The target is a DUF4325 domain-containing protein.

Target sequence: MMKKIELDFDRYDRTLISLSGRKFGEKTYNDQVAPYIEKQEKVTLVFPDKIEVVASSFVQGLFYKELEEIGLNSVKSKFTIESKVNGFAQNFWGSLD

Starting minibinder: SNQFFPDTVAEKIDFIGVLIKRILSKFKTKAARDVAELALRLARVFGDYDRAIEELRRFLREN

Predicted structure:
């Protein structure tokens, strides 16, 4: 079954429109993703519309544990990225190349 | 070292690049090209990555 998780960055800083930093990525995973997913579950991560930019460091931090455990190809199969920002998902995945 | 910002020079350079890409995709104006050029100069000529990031973030927030 597919799990849909709506990420919330206002809980950290209401002024955020861009995401960067490995520690921030890892914190986001630990706070908002890891507790709500199962091992063989496909997951959709929804980024809020106000988040226009995500840096490679944030993406690498977000998926550090998943990448370590199952590898890049499996991560790309397991996770879907949704955003209303044009090109967001393409840029997101490009961060892991 | 704010956990919401890049810590290393490599991470800062990456963030500058992604911010420039977003601004130039979103805005087709001289002002957008000017802020991108300013940020690249701050980073490449002056090594002031933090100022480059702040100029780009401010432009994106205000426009």
């Amino acid at each position: 079954m597919m799990k849909k998780i709506e990420l919330d960055f206002d809980r950290y800083d209401r002024t955020l429109i861009s995401l960067s930093g490995r520690k921030f990525g890892e914190k986001t995973y630990n706070d908002q993703v890891a507790p709500y997913i199962e091992k063989q579950e496909k997951v959709t991560l929804v980024f809020p519309d106000k988040i226009e930019v995500v840096a490679s460091s944030f993406v690498q931090g977000l998926f550090y544990k998943e990448l370590e455990e199952i590898g890049l190809n499996s991560v790309k199969s397991k996770f879907t990225i949704e955003s209303k920002v044009n090109g967001f998902a393409q840029n997101f995945w490009g961060s892991l190349d | 070292s704010n956990q919401f910002f890049p810590d290393t020079v490599a991470e800062k350079i990456d963030f500058i690049g992604v911010l420039i890409k977003r601004i130039l995709s979103k805005f087709k104006t001289k002002a957008a090209r000017d802020v991108a050029e300013l940020a690249l100069r701050l980073a490449r000529v002056f090594g002031d990555y933090d100022r480059a990031i702040e100029e780009l973030r401010r432009f994106l927030r205000e426009n």

Every structure and outcome here is a computed prediction, with no affinity measurement behind it.

We begin with L19D+R61E, which is inferior by the score. In the starting binder, Leu19 on helix 1 rests against target Val53, while Arg61 on helix 3 only grazes target Thr15 and Ile17. The variant cannot be placed reliably on the target. A carboxylate is probably a poor partner for valine, but we cannot separate the two mutations. The start remains the parent sequence, the best design so far, on which we build.

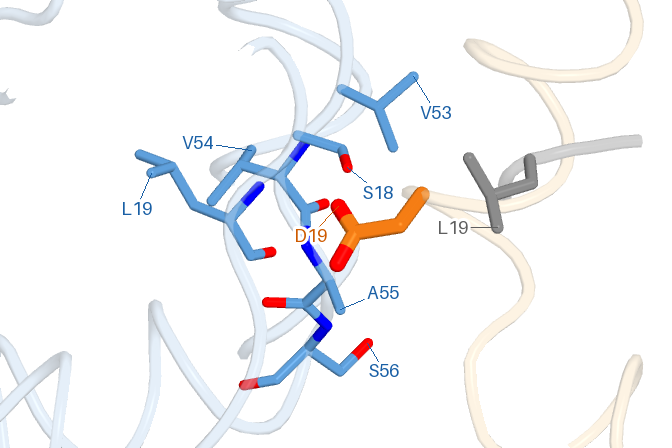
L19D on the earlier pose, with the old side chain gray, the new one orange, and target residues including Ser18, Val53 and Ala55 blue. The close-ups each come from a single predicted structure, whose polar contacts are dashed; some don't hold up in repeat predictions, and the text doesn't count them.

The next step, F15W, is also inferior by the score. Binder Phe15, on helix 1, lies against target Ser18, Ser20 and Ala55. With tryptophan, no dependable pose emerges, so we can only infer that the larger ring fits poorly there. We keep phenylalanine.

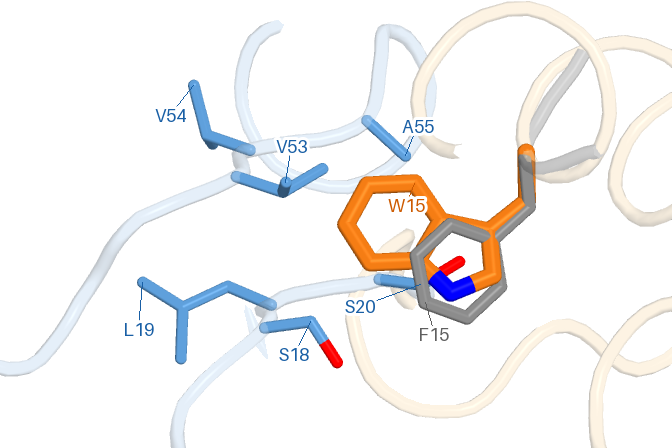
F15W on the earlier pose, near target Ser18, Ser20 and Ala55.

Now take R57E, which is superior by the score. On helix 3, binder Arg57 hardly reaches target Ile17 and Ser18, whereas glutamate packs against the first and hydrogen-bonds to the second. A carboxylate is a good acceptor for a serine hydroxyl, which may explain the gain. The binder also shifts, bringing its Phe5 onto target Lys23 and its Phe15 onto target Val53. This becomes the parent sequence.

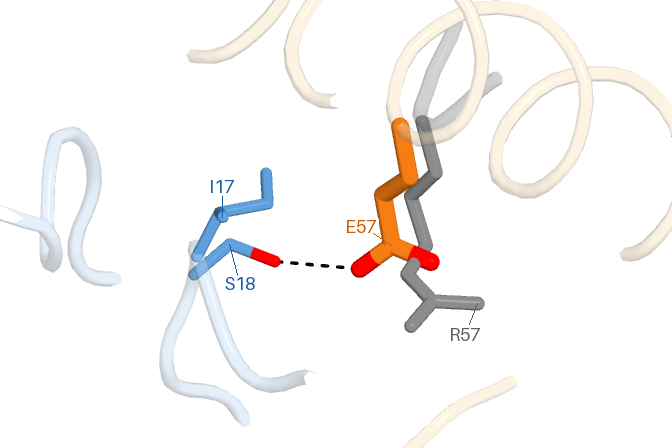
R57E beside target Ile17 and Ser18.

With F5Y, the score is essentially unchanged. Phe5, in the binder's N-terminal loop, leans on target Lys23, while tyrosine just brushes target Arg22. The lost packing seems to matter little, and the parent sequence stands.

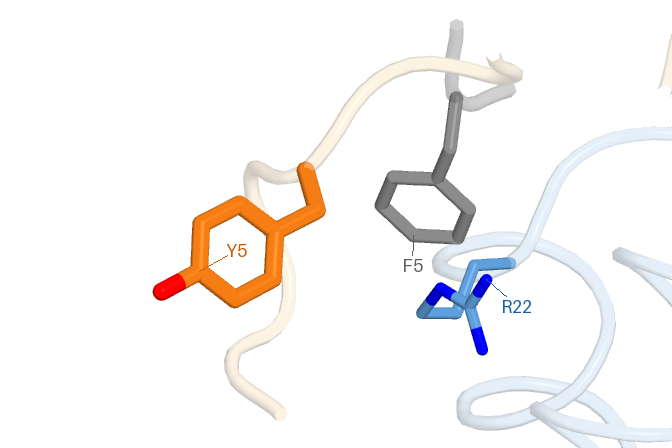
F5Y near target Arg22, with the old binder laid onto the new pose.

Then comes V18A, far superior by the score. Binder Val18, on helix 1, touches target Val53 and Asn91; alanine sits against target Ala55 instead, and the pose moves. Binder Pro6 now meets target Ser20, binder Lys21 hydrogen-bonds to target Asn91, and binder Arg61 settles on target Ile17. The three packing contacts that came with R57E disappear, although its hydrogen bond stays. A lone methyl group plausibly lets the helix seat better than branched valine does. We carry V18A forward.

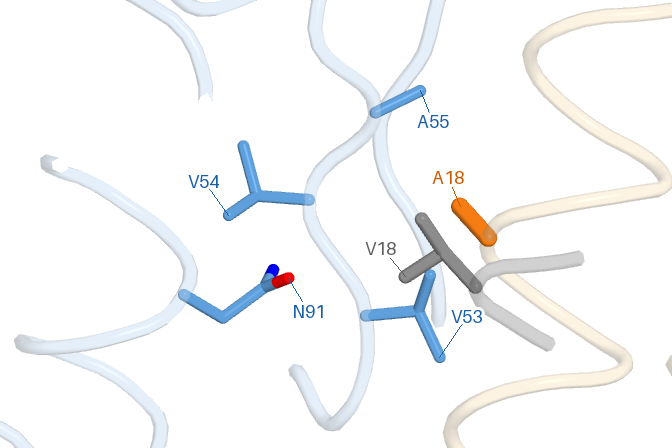
V18A among target Val53, Val54, Ala55 and Asn91.

F15V+E57K is far inferior by the score. Binder Val15 keeps target Ser20 and Ala55 but no longer reaches Ser18, and binder Lys57 lies against target Ile17 without glutamate's hydrogen bond to that same serine. Elsewhere, binder Pro6 leaves target Ser20, and binder Arg61 loses a hydrogen bond to the backbone of target Thr15. Releasing Ser18 from both sides may be the cost, though neither mutation is isolated. We keep neither.

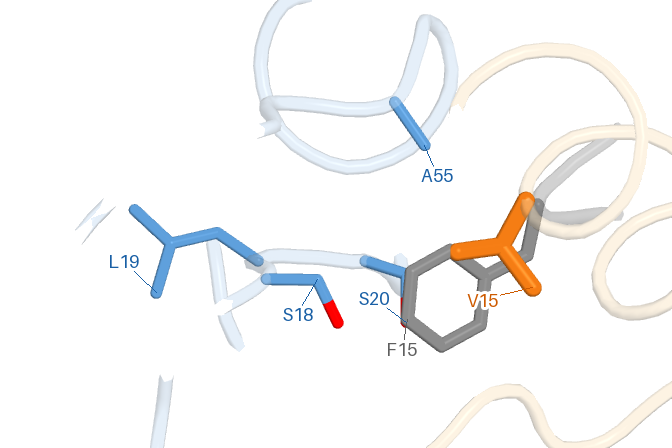
F15V with target Ser18, Leu19, Ser20 and Ala55.

Our next step, F15L+R22Y, is about level with the parent sequence. Leucine at binder position 15, like valine, retains target Ser20 and Ala55 and loses Ser18, so that loss alone probably does not explain the previous step. Farther along helix 1, binder Arg22 has a salt bridge to target Glu52 and packs against Val53. Tyrosine hydrogen-bonds to that glutamate and spreads its ring over target Glu52, Val53 and Val85. The mutations may each be tolerated or may offset one another, and neither is adopted.

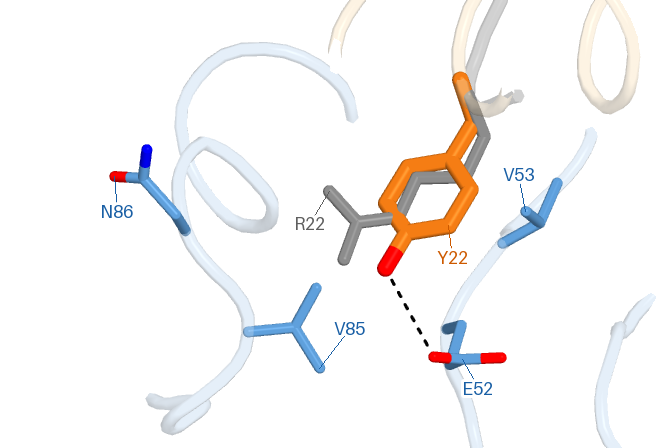
R22Y with target Glu52, Val53, Val85 and Asn86.

By the score, R61W is inferior. Binder Arg61 hydrogen-bonds to the backbone of target Thr15 and rests on Ile17. Tryptophan touches both residues but makes no such bond. Its rigid bulk may suit this target loop less well than a flexible, charged chain, though the contacts do not settle the cause. Arginine stays.

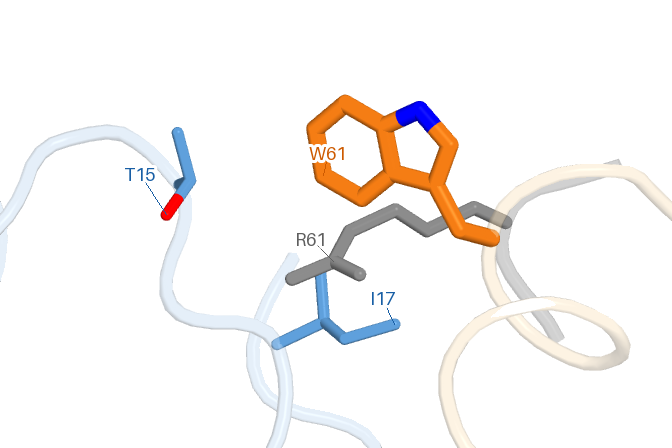
R61W beside target Thr15 and Ile17.

Back in the binder's loop, P6G makes no real difference to the score. Glycine gives up proline's contact with target Ser20, but binder Asn2 takes it over. Similarly, binder Phe4 leaves target Phe24 as binder Phe5 picks up target Phe24 and Lys27. The loop appears able to trade one set of contacts for another. The parent sequence keeps its proline.

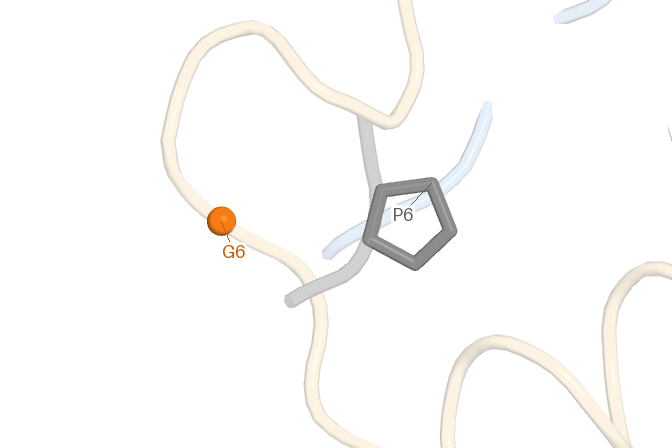
P6G, with the old binder laid onto the new pose and no target residue near enough to draw.

Consider F4S+E57Y, which is far inferior by the score. In the loop, binder Phe4 covers target Tyr12, Phe24 and Lys27, while serine touches target Leu16 and Phe24. On helix 3, tyrosine replaces glutamate's bond to target Ser18 with backbone hydrogen bonds to target Thr15, Ile17 and Ser18, and adds packing. Notice that more contacts need not make a better design. A small polar residue may serve the aromatic patch poorly, or tyrosine may carry a cost we cannot see. Both are set aside.

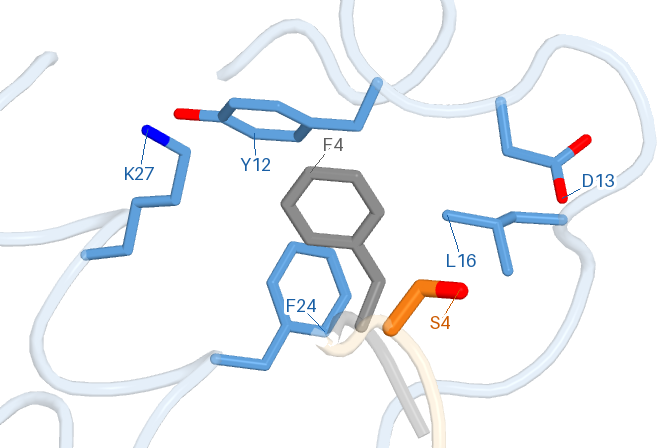
F4S with target Tyr12, Leu16, Phe24 and Lys27.

F5T+D7L proves superior by the score. Binder position 5 only skims the target, before and after. Binder Asp7, salt-bridged to target Lys23 in the starting design, has no lasting partner by this stage, and leucine in its place takes over target Ser20 from binder Pro6. Binder Glu11 also gains packing on target Gly21 and a hydrogen bond to the backbone of target Arg22. Exchanging an idle charge for a side chain that packs is a plausible benefit, but the credit belongs to the pair. Both enter the parent sequence.

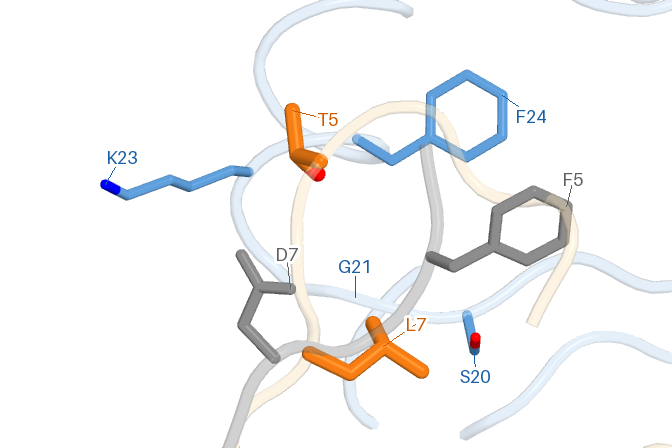
F5T+D7L near target Ser20, Gly21, Lys23 and Phe24, with the old binder laid onto the new pose.

The step to R61K leaves the score about where it is. Lysine preserves the binder's contact with target Ile17 and drops the backbone hydrogen bond to target Thr15. That bond therefore looks dispensable, which suggests that tryptophan's trouble lies in its shape or its lack of charge. We stay with arginine.

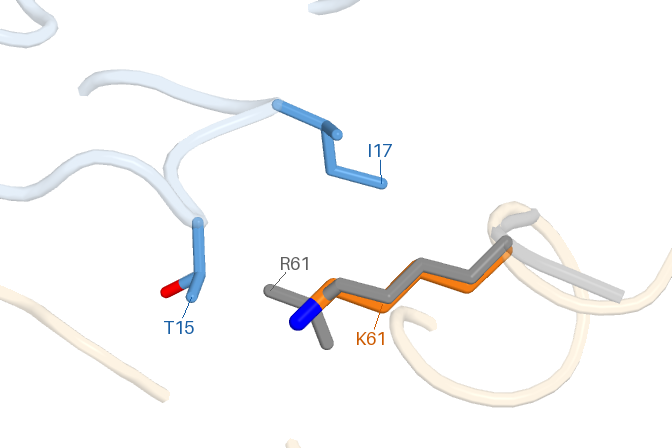
R61K beside target Thr15 and Ile17.

R22H is likewise comparable by the score. Histidine exchanges the salt bridge with target Glu52 for a hydrogen bond and packing, and still touches target Val53. Some contacts lapse elsewhere, including the bond from binder Lys21 to target Asn91. As with tyrosine, a side chain that both donates a hydrogen bond and packs seems sufficient here. The parent sequence is unchanged.

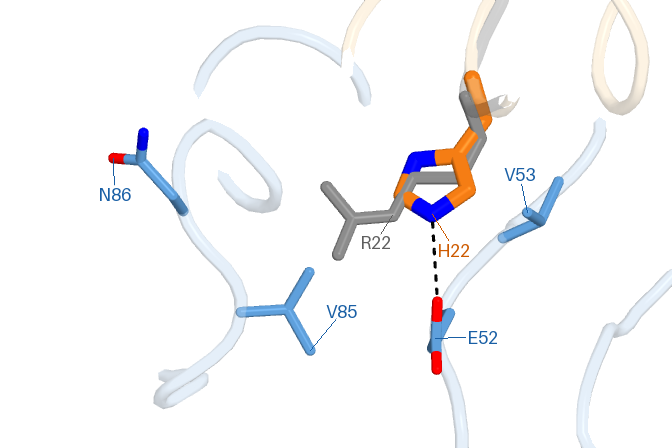
R22H with target Glu52, Val53, Val85 and Asn86.

With L7K+L19F, the design is far inferior by the score. Binder Lys7 finds no stable contact where leucine rests on target Ser20. Binder Phe19 keeps target Val53 and extends to target Ser18, while binder Glu57 loses its hydrogen bond to that serine. New packing around target Glu52 and Val85 does not compensate. The larger ring may disturb the serine, the loop may miss its leucine, or both. We discard the pair.

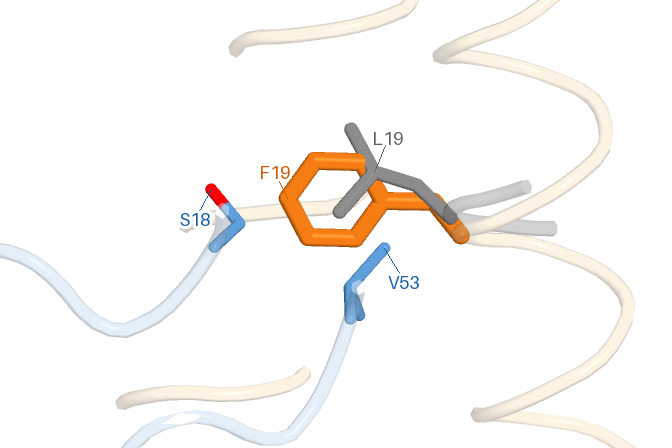
L19F with target Ser18 and Val53.

Turning to F4P+T5I, we find it superior by the score. Binder Pro4 retains target Tyr12 and Phe24 and exchanges Lys27 for Leu16. Where binder Thr5 makes only glancing contact, isoleucine lies against target Lys23, Phe24 and Lys27. Binder Gln3 also gains packing on target Leu19 and Ser20, with a hydrogen bond to the latter's backbone. Proline may steady the loop while isoleucine matches the aromatic ring and the lysines' hydrocarbon stems, but their contributions are not separated. Both are carried forward.

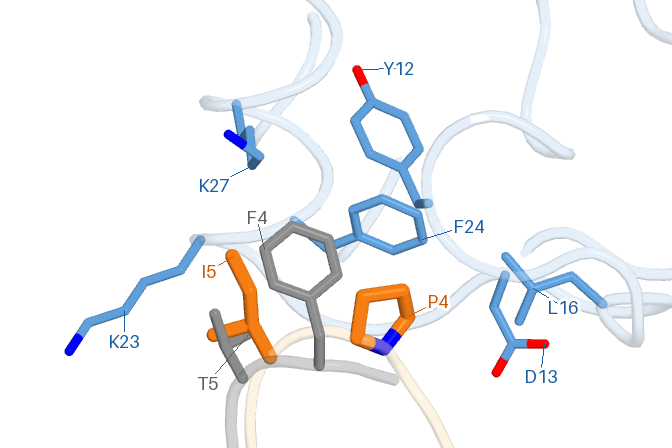
F4P+T5I with target Tyr12, Leu16, Lys23, Phe24 and Lys27.

On helix 1, D14L+L19A comes out far inferior by the score. Binder Asp14 hydrogen-bonds to the backbone of target Ser56 and Ser57, and binder Leu19 contacts target Val53. The variant has no trustworthy pose to inspect. A leucine side chain cannot accept those bonds, and alanine may be too short to reach the valine, so either could be responsible. Neither is kept.

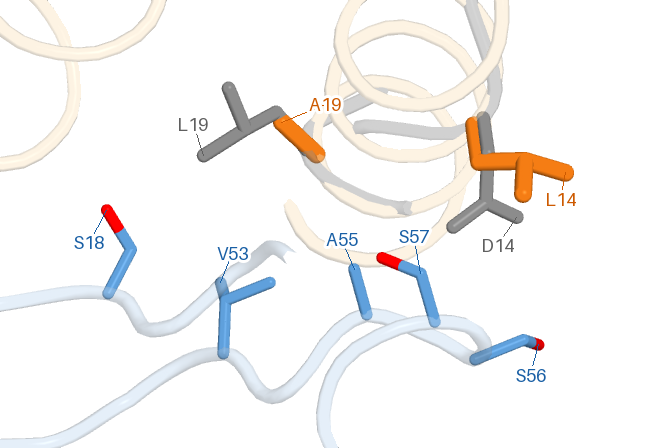
D14L+L19A on the earlier pose, near target Val53, Ala55, Ser56 and Ser57.

The best design of the series thus carries F4P+F5I+D7L+V18A+R57E. It is far superior to the start by the score, and its interface is predicted with confidence.

Its sequence is: SNQPIPLTVAEKIDFIGALIKRILSKFKTKAARDVAELALRLARVFGDYDRAIEELERFLREN

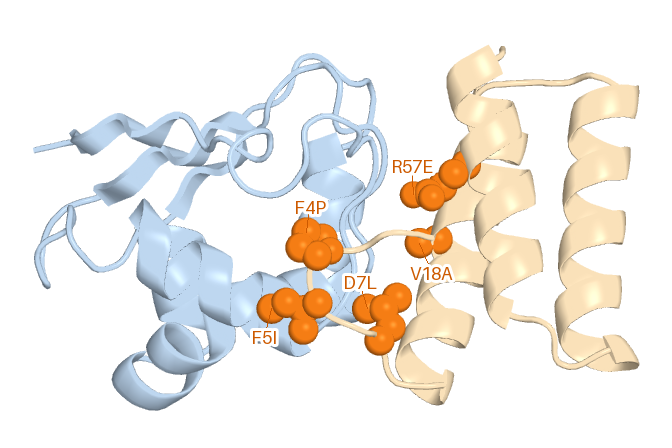
The whole final complex, with the target pale blue, the binder pale orange, and side chains that differ from the start as orange spheres.

So what does this target want from a binder? On helix 1, the predictions favor a small side chain at position 18, with alanine facing target Ala55. Around it, binder Phe15 covers target Ser18 and Ser20, binder Leu19 meets target Val53, and the binder's acidic Glu11 and Asp14 accept hydrogen bonds from the target backbone. Binder Arg22 and Lys26 pair with target Glu52, although histidine serves about as well at 22.

On helix 3, they favor glutamate at 57 to bond with target Ser18, and a flexible, positive side chain at 61 against target Ile17. In the binder's loop, they favor nonpolar residues: proline at 4 and isoleucine at 5 around target Phe24, and leucine at 7 on target Ser20.

The predictions argue against tryptophan at binder position 15 or 61, valine at 18 and arginine at 57. More tentatively, because these mutations appear only in pairs, they discourage removing the binder's Asp14, making its Leu19 charged, tiny or aromatic, and placing serine at 4, lysine at 7, valine at 15, lysine or tyrosine at 57, or glutamate at 61.